# A nanobody against the MADF domain-containing protein of Arctia plantaginis

Target sequence: MNEELLISLVQKYRELYDLGDPRYHDEQRRMNIWQEIAQILNETPANCKERWKRIRDNYRRAKKLRVTKSGQAATNIKPIRFDKELSFLSPFICNEHNKI

Starting nanobody, numbered sequentially rather than by an antibody scheme: DVQLVESGGGLVQPGGSLRLSCAASGRSLEFLMTGWFRQAPGKEREFVVAILGHKIYKDAVSLEGRFTISRDNAKNTVYLQINSLRPEDTAVYYCASGEFIFGARRLDPADVDYWGQGTLVTVSS

Here is the predicted structure of the unmutated complex.
Amino acid sequence: MNEELLISLVQKYRELYDLGDPRYHDEQRRMNIWQEIAQILNETPANCKERWKRIRDNYRRAKKLRVTKSGQAATNIKPIRFDKELSFLSPFICNEHNKI
Amino acid sequence: DVQLVESGGGLVQPGGSLRLSCAASGRSLEFLMTGWFRQAPGKEREFVVAILGHKIYKDAVSLEGRFTISRDNAKNTVYLQINSLRPEDTAVYYCASGEFIFGARRLDPADVDYWGQGTLVTVSS
Repeated sequence: MNEELLISLVQKYRELYDLGDPRYHDEQRRMNIWQEIAQILNETPANCKERWKRIRDNYRRAKKLRVTKSGQAATNIKPIRFDKELSFLSPFICNEHNKI
Repeated sequence: DVQLVESGGGLVQPGGSLRLSCAASGRSLEFLMTGWFRQAPGKEREFVVAILGHKIYKDAVSLEGRFTISRDNAKNTVYLQINSLRPEDTAVYYCASGEFIFGARRLDPADVDYWGQGTLVTVSS
């Protein structure tokens, strides 16, 4: 599946990642959004949701590791996958209890 | 800033075929809803077809399967293949691109961010 396009589409639907969005808990709206994304990607809604969860969780983990390891040798530096494309998530993953 | 440059227009015989190209610079068309409008003499600009990812946006009644859209991401180019050309297909064809809007069935002219200059297709016998 085209993961860069998936990320771009999720970014346009704040309901999927912004807890402050008034429709964040609207399960019918969220299901309709995933069905639209799935049509664009030629995938199932379940596969799109599962892939997004893995991308988001990996990004959150990579960002957290960089904060806790900032004083270590340069050998711990590695590229964050999709760092530029996922930068819109930074305000929403800065704290464990504010998970999206 | 995105620039869209159409090419491939010209004079064709009825029943012929033509492929229009829309080359983009500035942004990748992979992430934009991109497609074609046309404007016949004395008529309003009308939507033809658009693409985002694997989804093709078209009015099922208006096209009769004669218009095929495709995208080449490596060349950042969208194509319109027009088959079985008819005199009523005579128009200026415009490439158009804009941000995707949830629930859209077509690209609305009001939501187009980038327009090409147009390429003239003339079908005559």

All structures and binding outcomes here are computed predictions, with no assay behind them.

## 1. L52F/F100Y

Does binding survive L52F/F100Y intact?

Prediction: Yes, it is about unchanged.

In CDR2, F52 keeps leucine's contact with target I40 and adds L5 and L9. In CDR3, Y100 gains a hydrogen bond to target E36 but stops packing against K12 and Y13. These changes may cancel. The starting design remains the baseline, the best so far, on which each variant is built.

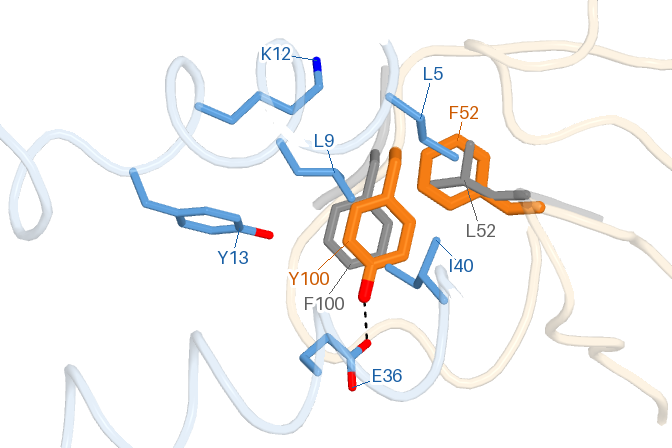
L52F/F100Y near target L5, L9, K12, Y13, E36 and I40, with old side chains gray, new ones orange and target residues blue. These views use one predicted model apiece and draw its polar contacts as dashes; the description keeps to bonds found in a majority of the models.

## 2. K55R

Would K55R hurt how the binder holds the target?

Prediction: No, it likely has no real effect.

Like lysine, arginine at this CDR2 position forms a salt bridge with target E36, hydrogen-bonds to Q39 and lies against Q39 and I40. Either long, positive side chain seems to serve. K55 stays.

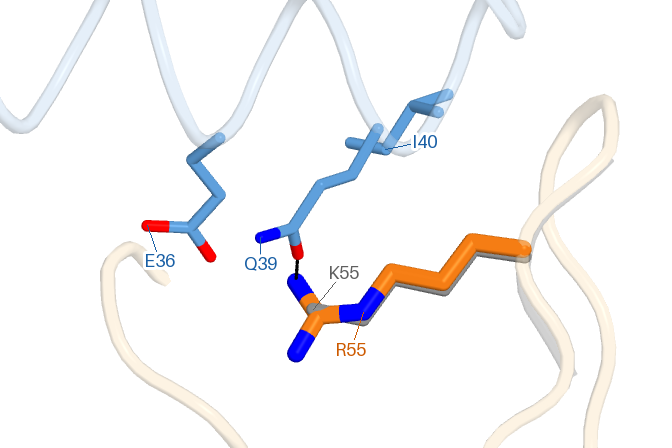
K55R with target E36, Q39 and I40.

## 3. G53L

With G53L, is the complex more or less stable?

Prediction: Much less stable.

G53 in CDR2 only grazes target L5 and I40, and with leucine no reliable pose emerges. There may be no room for a side chain, or the loop may need glycine's backbone freedom.

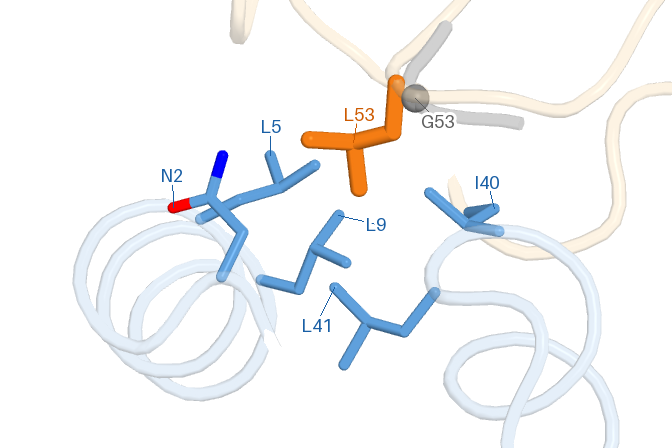
G53L laid onto the baseline pose, with target N2, L5, L9, I40 and L41.

## 4. G53V/F102N

We need a binder at least as good as the baseline. Does G53V/F102N clear that bar?

Prediction: No, it falls far short.

The variant has no dependable pose. It again replaces the glycine, and it puts a small amide where CDR3's F102 rests against target Y13, R29, N32, I33 and E36. Either mutation could be responsible.

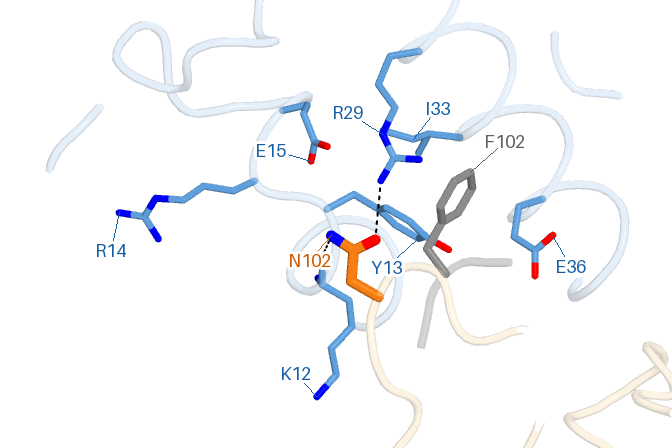
F102N with target K12, Y13, R14, E15, R29, I33 and E36.

## 5. F31R

Does binding come through F31R intact?

Prediction: No, it weakens.

F31 in CDR1 packs against target E4 and L5, whereas arginine only brushes E4, L5 and S8. No salt bridge to E4 appears, so the new charge apparently does not repay the lost packing.

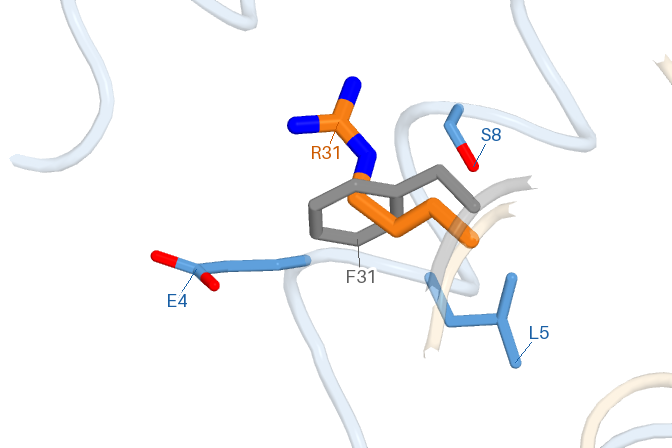
F31R with target E4, L5 and S8.

## 6. E30I/F100L

Would E30I/F100L hurt binding?

Prediction: No, it should actually help.

In CDR1, I30 trades glutamate's hydrogen bond to target N2 for light contact with N2 and L5. L100 only skims target L9, K12, Y13, E36 and I40, where phenylalanine packed against all but L9. Binder F31 adds target S8, while binder K55 loses its salt bridge. These contacts do not explain the gain, and neither mutation can be credited alone. Both enter the baseline.

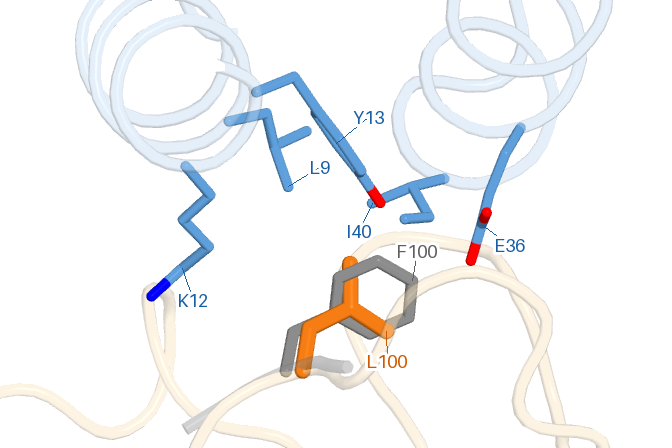
F100L with target L9, K12, Y13, E36 and I40.

## 7. Y57W/F102L

If Y57W/F102L goes in, is the complex more or less stable?

Prediction: More stable.

W57 in CDR2 sits at the fringe of target E36 and I40, as tyrosine did. L102 keeps phenylalanine's contacts except target N32. Binder K55 regains its salt bridge, and L100's backbone hydrogen-bonds to target K12, while binder G103 loses a backbone bond to target E36. The loops may settle better, though the two mutations' shares are unknown. Both are carried forward.

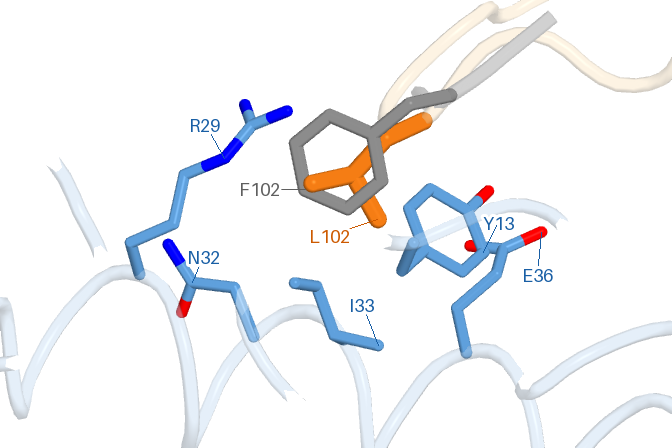
F102L with target Y13, R29, N32, I33 and E36.

## 8. I30V

Does I30V at least match the baseline?

Prediction: Yes, and surpasses it.

Valine, one carbon smaller, makes the same glancing contact with target N2 and L5, and binder L102 stops packing against target Y13. Nothing here accounts for the improvement. V30 joins the baseline.

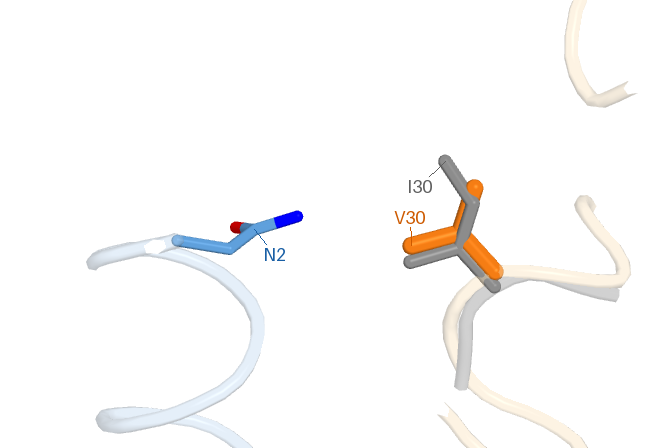
I30V with target N2.

## 9. W57L

Does binding survive W57L intact?

Prediction: No, it weakens greatly.

Leucine loses tryptophan's slight contact with target E36 and I40. Binder F31, K55 and L100 lose contacts with target S8, Q39 and I40 respectively, although binder L102 and G103 gain some. An aromatic ring at 57, tyrosine or tryptophan, may brace the neighboring loops.

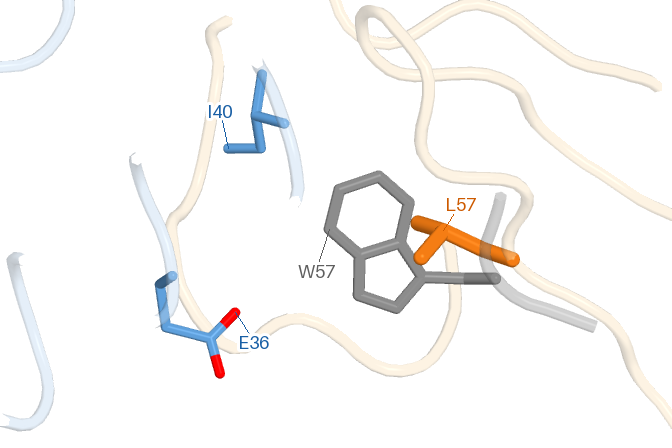
W57L with target E36 and I40.

## 10. G53K/L102I

Would G53K/L102I harm the binder's grip?

Prediction: Yes, severely.

No trustworthy pose is found. Isoleucine keeps 102 hydrophobic but branches nearer the backbone, while lysine adds length and charge beside target L5 and I40. The earlier glycine replacements make G53K the likelier cause, without clearing L102I.

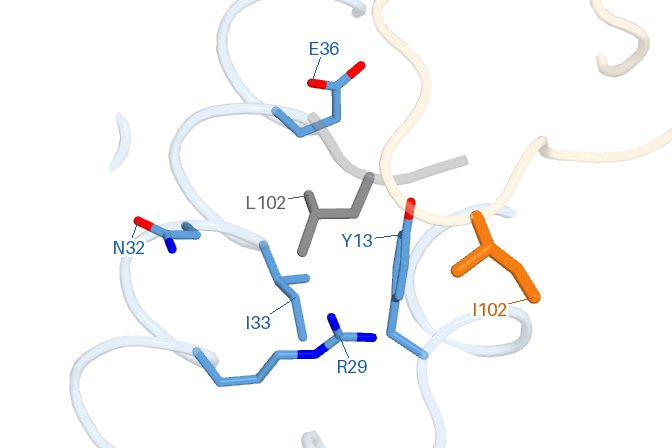
L102I laid onto the baseline pose, with target Y13, R29, N32, I33 and E36.

## 11. L102D

Does L102D make the complex more or less stable?

Prediction: Less stable.

Aspartate forms a salt bridge with target R29 but gives up leucine's packing against R29, N32, I33 and E36. Binder F31 and L100 also lose target S8 and I40, respectively. One charge pair seems a poor exchange for broad nonpolar contact.

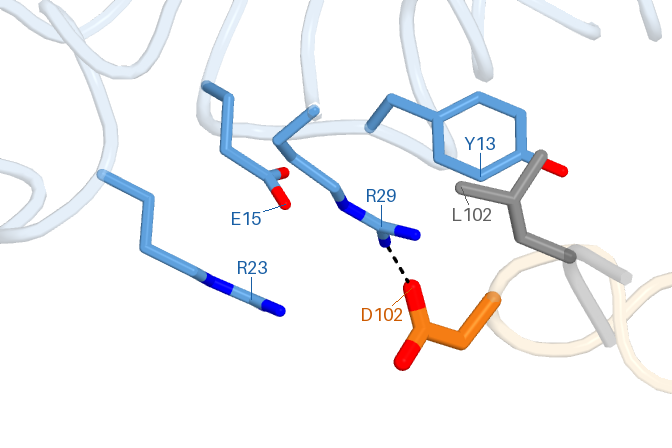
L102D, with the old binder laid onto the new pose, near target Y13, E15, R23 and R29.

## 12. L100E

Does L100E clear the bar the baseline sets?

Prediction: No, it misses by a wide margin.

L100 lies against target K12 and I40, but glutamate holds no lasting contact. Binder E99 and I101 pick up contacts with K12, while binder L102 loses target N32 and E36. A negative charge probably sits badly near the target's nonpolar I40 and acidic E36.

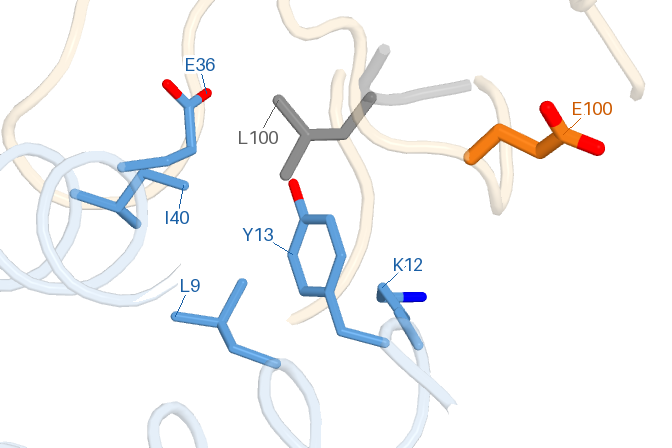
L100E with target L9, K12, Y13, E36 and I40.

## 13. L52I/K55P

Is binding left intact by L52I/K55P?

Prediction: No, it is far weaker.

The pose becomes uncertain. Isoleucine reshapes a side chain that rested on target I40. Proline cannot supply lysine's bonds to target E36 and Q39, and it constrains the CDR2 backbone. The two effects cannot be separated.

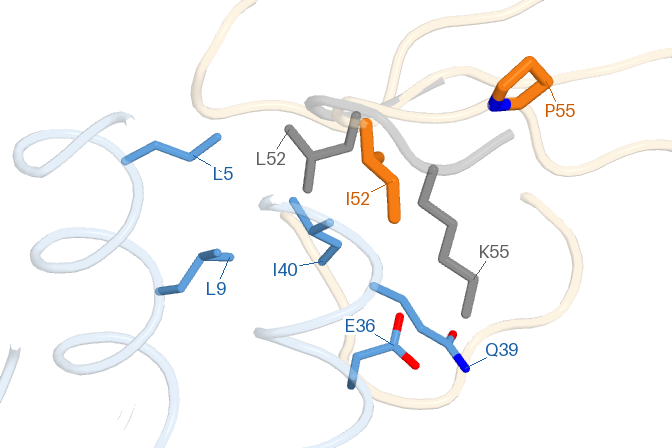
L52I/K55P laid onto the baseline pose, with target L5, L9, E36, Q39 and I40.

## 14. F31Y/G103V

Would F31Y/G103V hurt binding?

Prediction: Yes, badly.

Y31 hydrogen-bonds to target E4 and keeps L5 but loses S8. In CDR3, V103 packs against target Y13 and I33, where glycine merely grazed E36. Meanwhile binder L100 loses target I40, and binder L102 loses target N32 and I33. Valine may be displacing its neighbors.

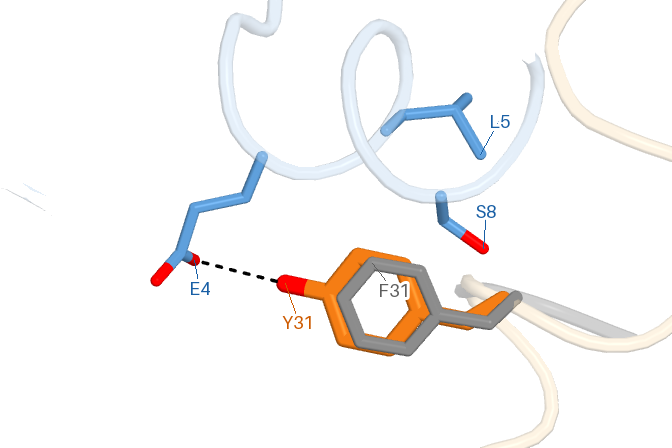
F31Y with target E4, L5 and S8.

## 15. K55R/L102N

With K55R/L102N, is the complex more or less stable?

Prediction: Far less stable.

R55 preserves lysine's contacts, but N102 exchanges leucine's broad packing for faint contact with target Y13 and R29. Binder F31 and L100 again lose target S8 and I40. Since K55R alone was neutral on the starting design, the polar residue at 102 is the stronger suspect.

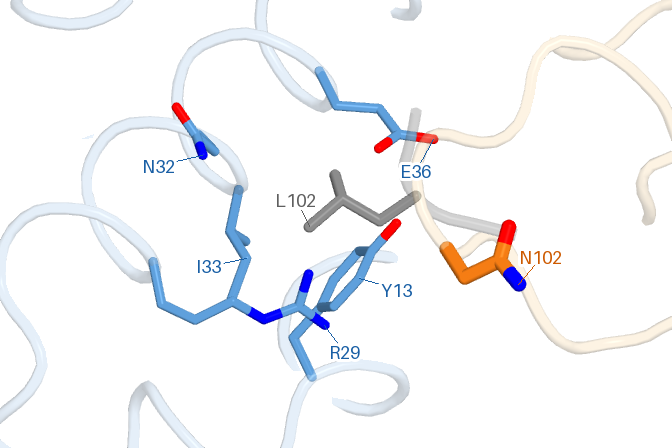
L102N with target Y13, R29, N32, I33 and E36.

## 16. F31Y

Is F31Y alone at least as good as the baseline?

Prediction: No, it falls short.

Tyrosine packs against target L5 and S8 but loses E4, while binder L102 regains target Y13. The added hydroxyl may shift the ring unfavorably. The drop is smaller than in variant 14, suggesting that G103V did further harm there.

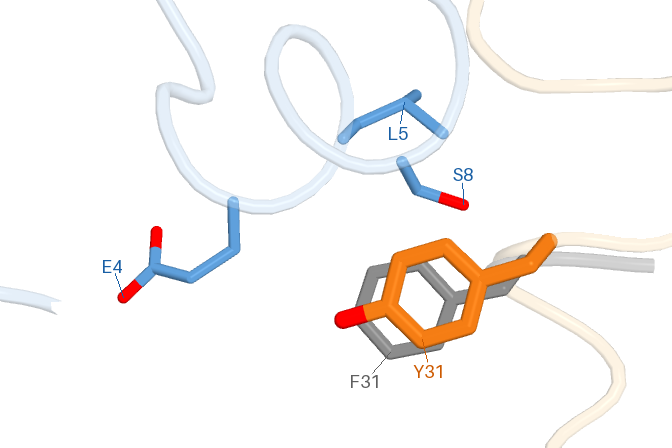
F31Y with target E4, L5 and S8.

## 17. F31W/H54Y

Does binding survive F31W/H54Y intact?

Prediction: No, it weakens sharply.

W31 still meets target E4, L5 and S8. In CDR2, Y54 keeps histidine's backbone hydrogen bond to target I40 and its packing on L41 and N42, and adds packing against I40. Both rings are larger, but the contacts leave the loss unexplained.

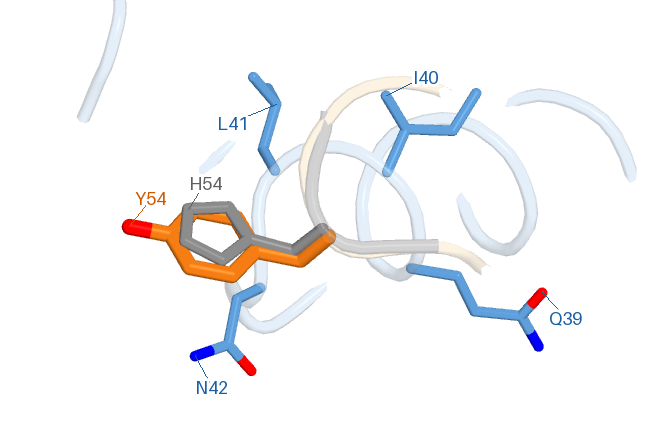
H54Y with target Q39, I40, L41 and N42.

## 18. F31M/L100M

Would F31M/L100M loosen the binder's hold?

Prediction: Yes, it is expected to.

M31 keeps target L5 and S8 and swaps E4 for L9. M100 keeps target K12 and I40, adds Y13 and E36, and makes a backbone hydrogen bond to K12. Methionine's flexibility may offset the wider contact, though neither mutation is isolated.

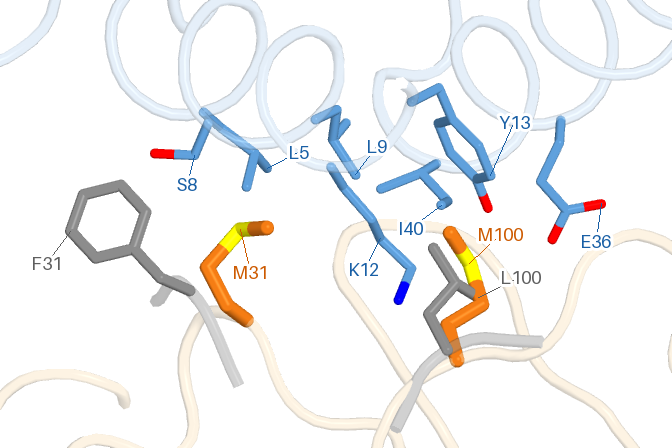
F31M/L100M with target L5, S8, L9, K12, Y13, E36 and I40.

## 19. E99D

Does E99D leave the complex more or less stable?

Prediction: About equally stable.

The shorter acid loses this CDR3 position's salt bridge to target K12, and binder F31 slips off target S8. The bridge therefore seems to contribute little. E99 stays.

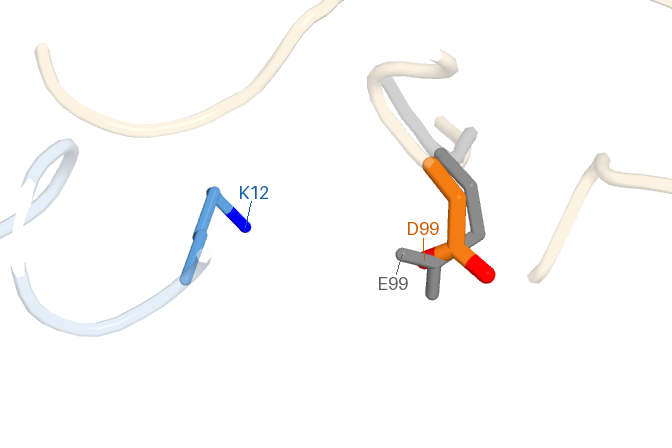
E99D with target K12.

## What the target wants

The best design is variant 8, carrying E30V/Y57W/F100L/F102L. It is predicted to bind far better than the starting nanobody, with a confidently modelled interface.

Final sequence: DVQLVESGGGLVQPGGSLRLSCAASGRSLVFLMTGWFRQAPGKEREFVVAILGHKIWKDAVSLEGRFTISRDNAKNTVYLQINSLRPEDTAVYYCASGELILGARRLDPADVDYWGQGTLVTVSS

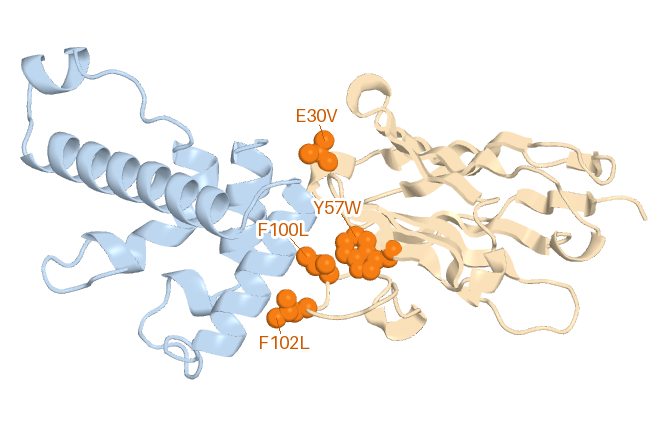
The final complex, with the target pale blue, the binder pale orange and side chains that differ from the start as orange spheres.

The predictions favor nonpolar side chains against the target's helices: binder F31 on target E4, L5 and S8; binder L52 on target I40; binder L100 on target K12 and I40; and binder L102 on target R29, N32, I33 and E36.

For polar contacts, they favor lysine or arginine at binder 55, facing target E36 and Q39, and keeping binder H54, whose backbone bonds to target I40. The salt bridge from binder E99 to target K12 looks dispensable. At the binder's edges, they favor valine at 30 and an aromatic ring at 57, although neither makes much direct contact.

They argue against replacing binder G53 or F31, against an acid at 100 or 102, and, less directly, against asparagine at 102, valine at 103 and proline at 55. Extra contacts alone do not ensure better predicted binding.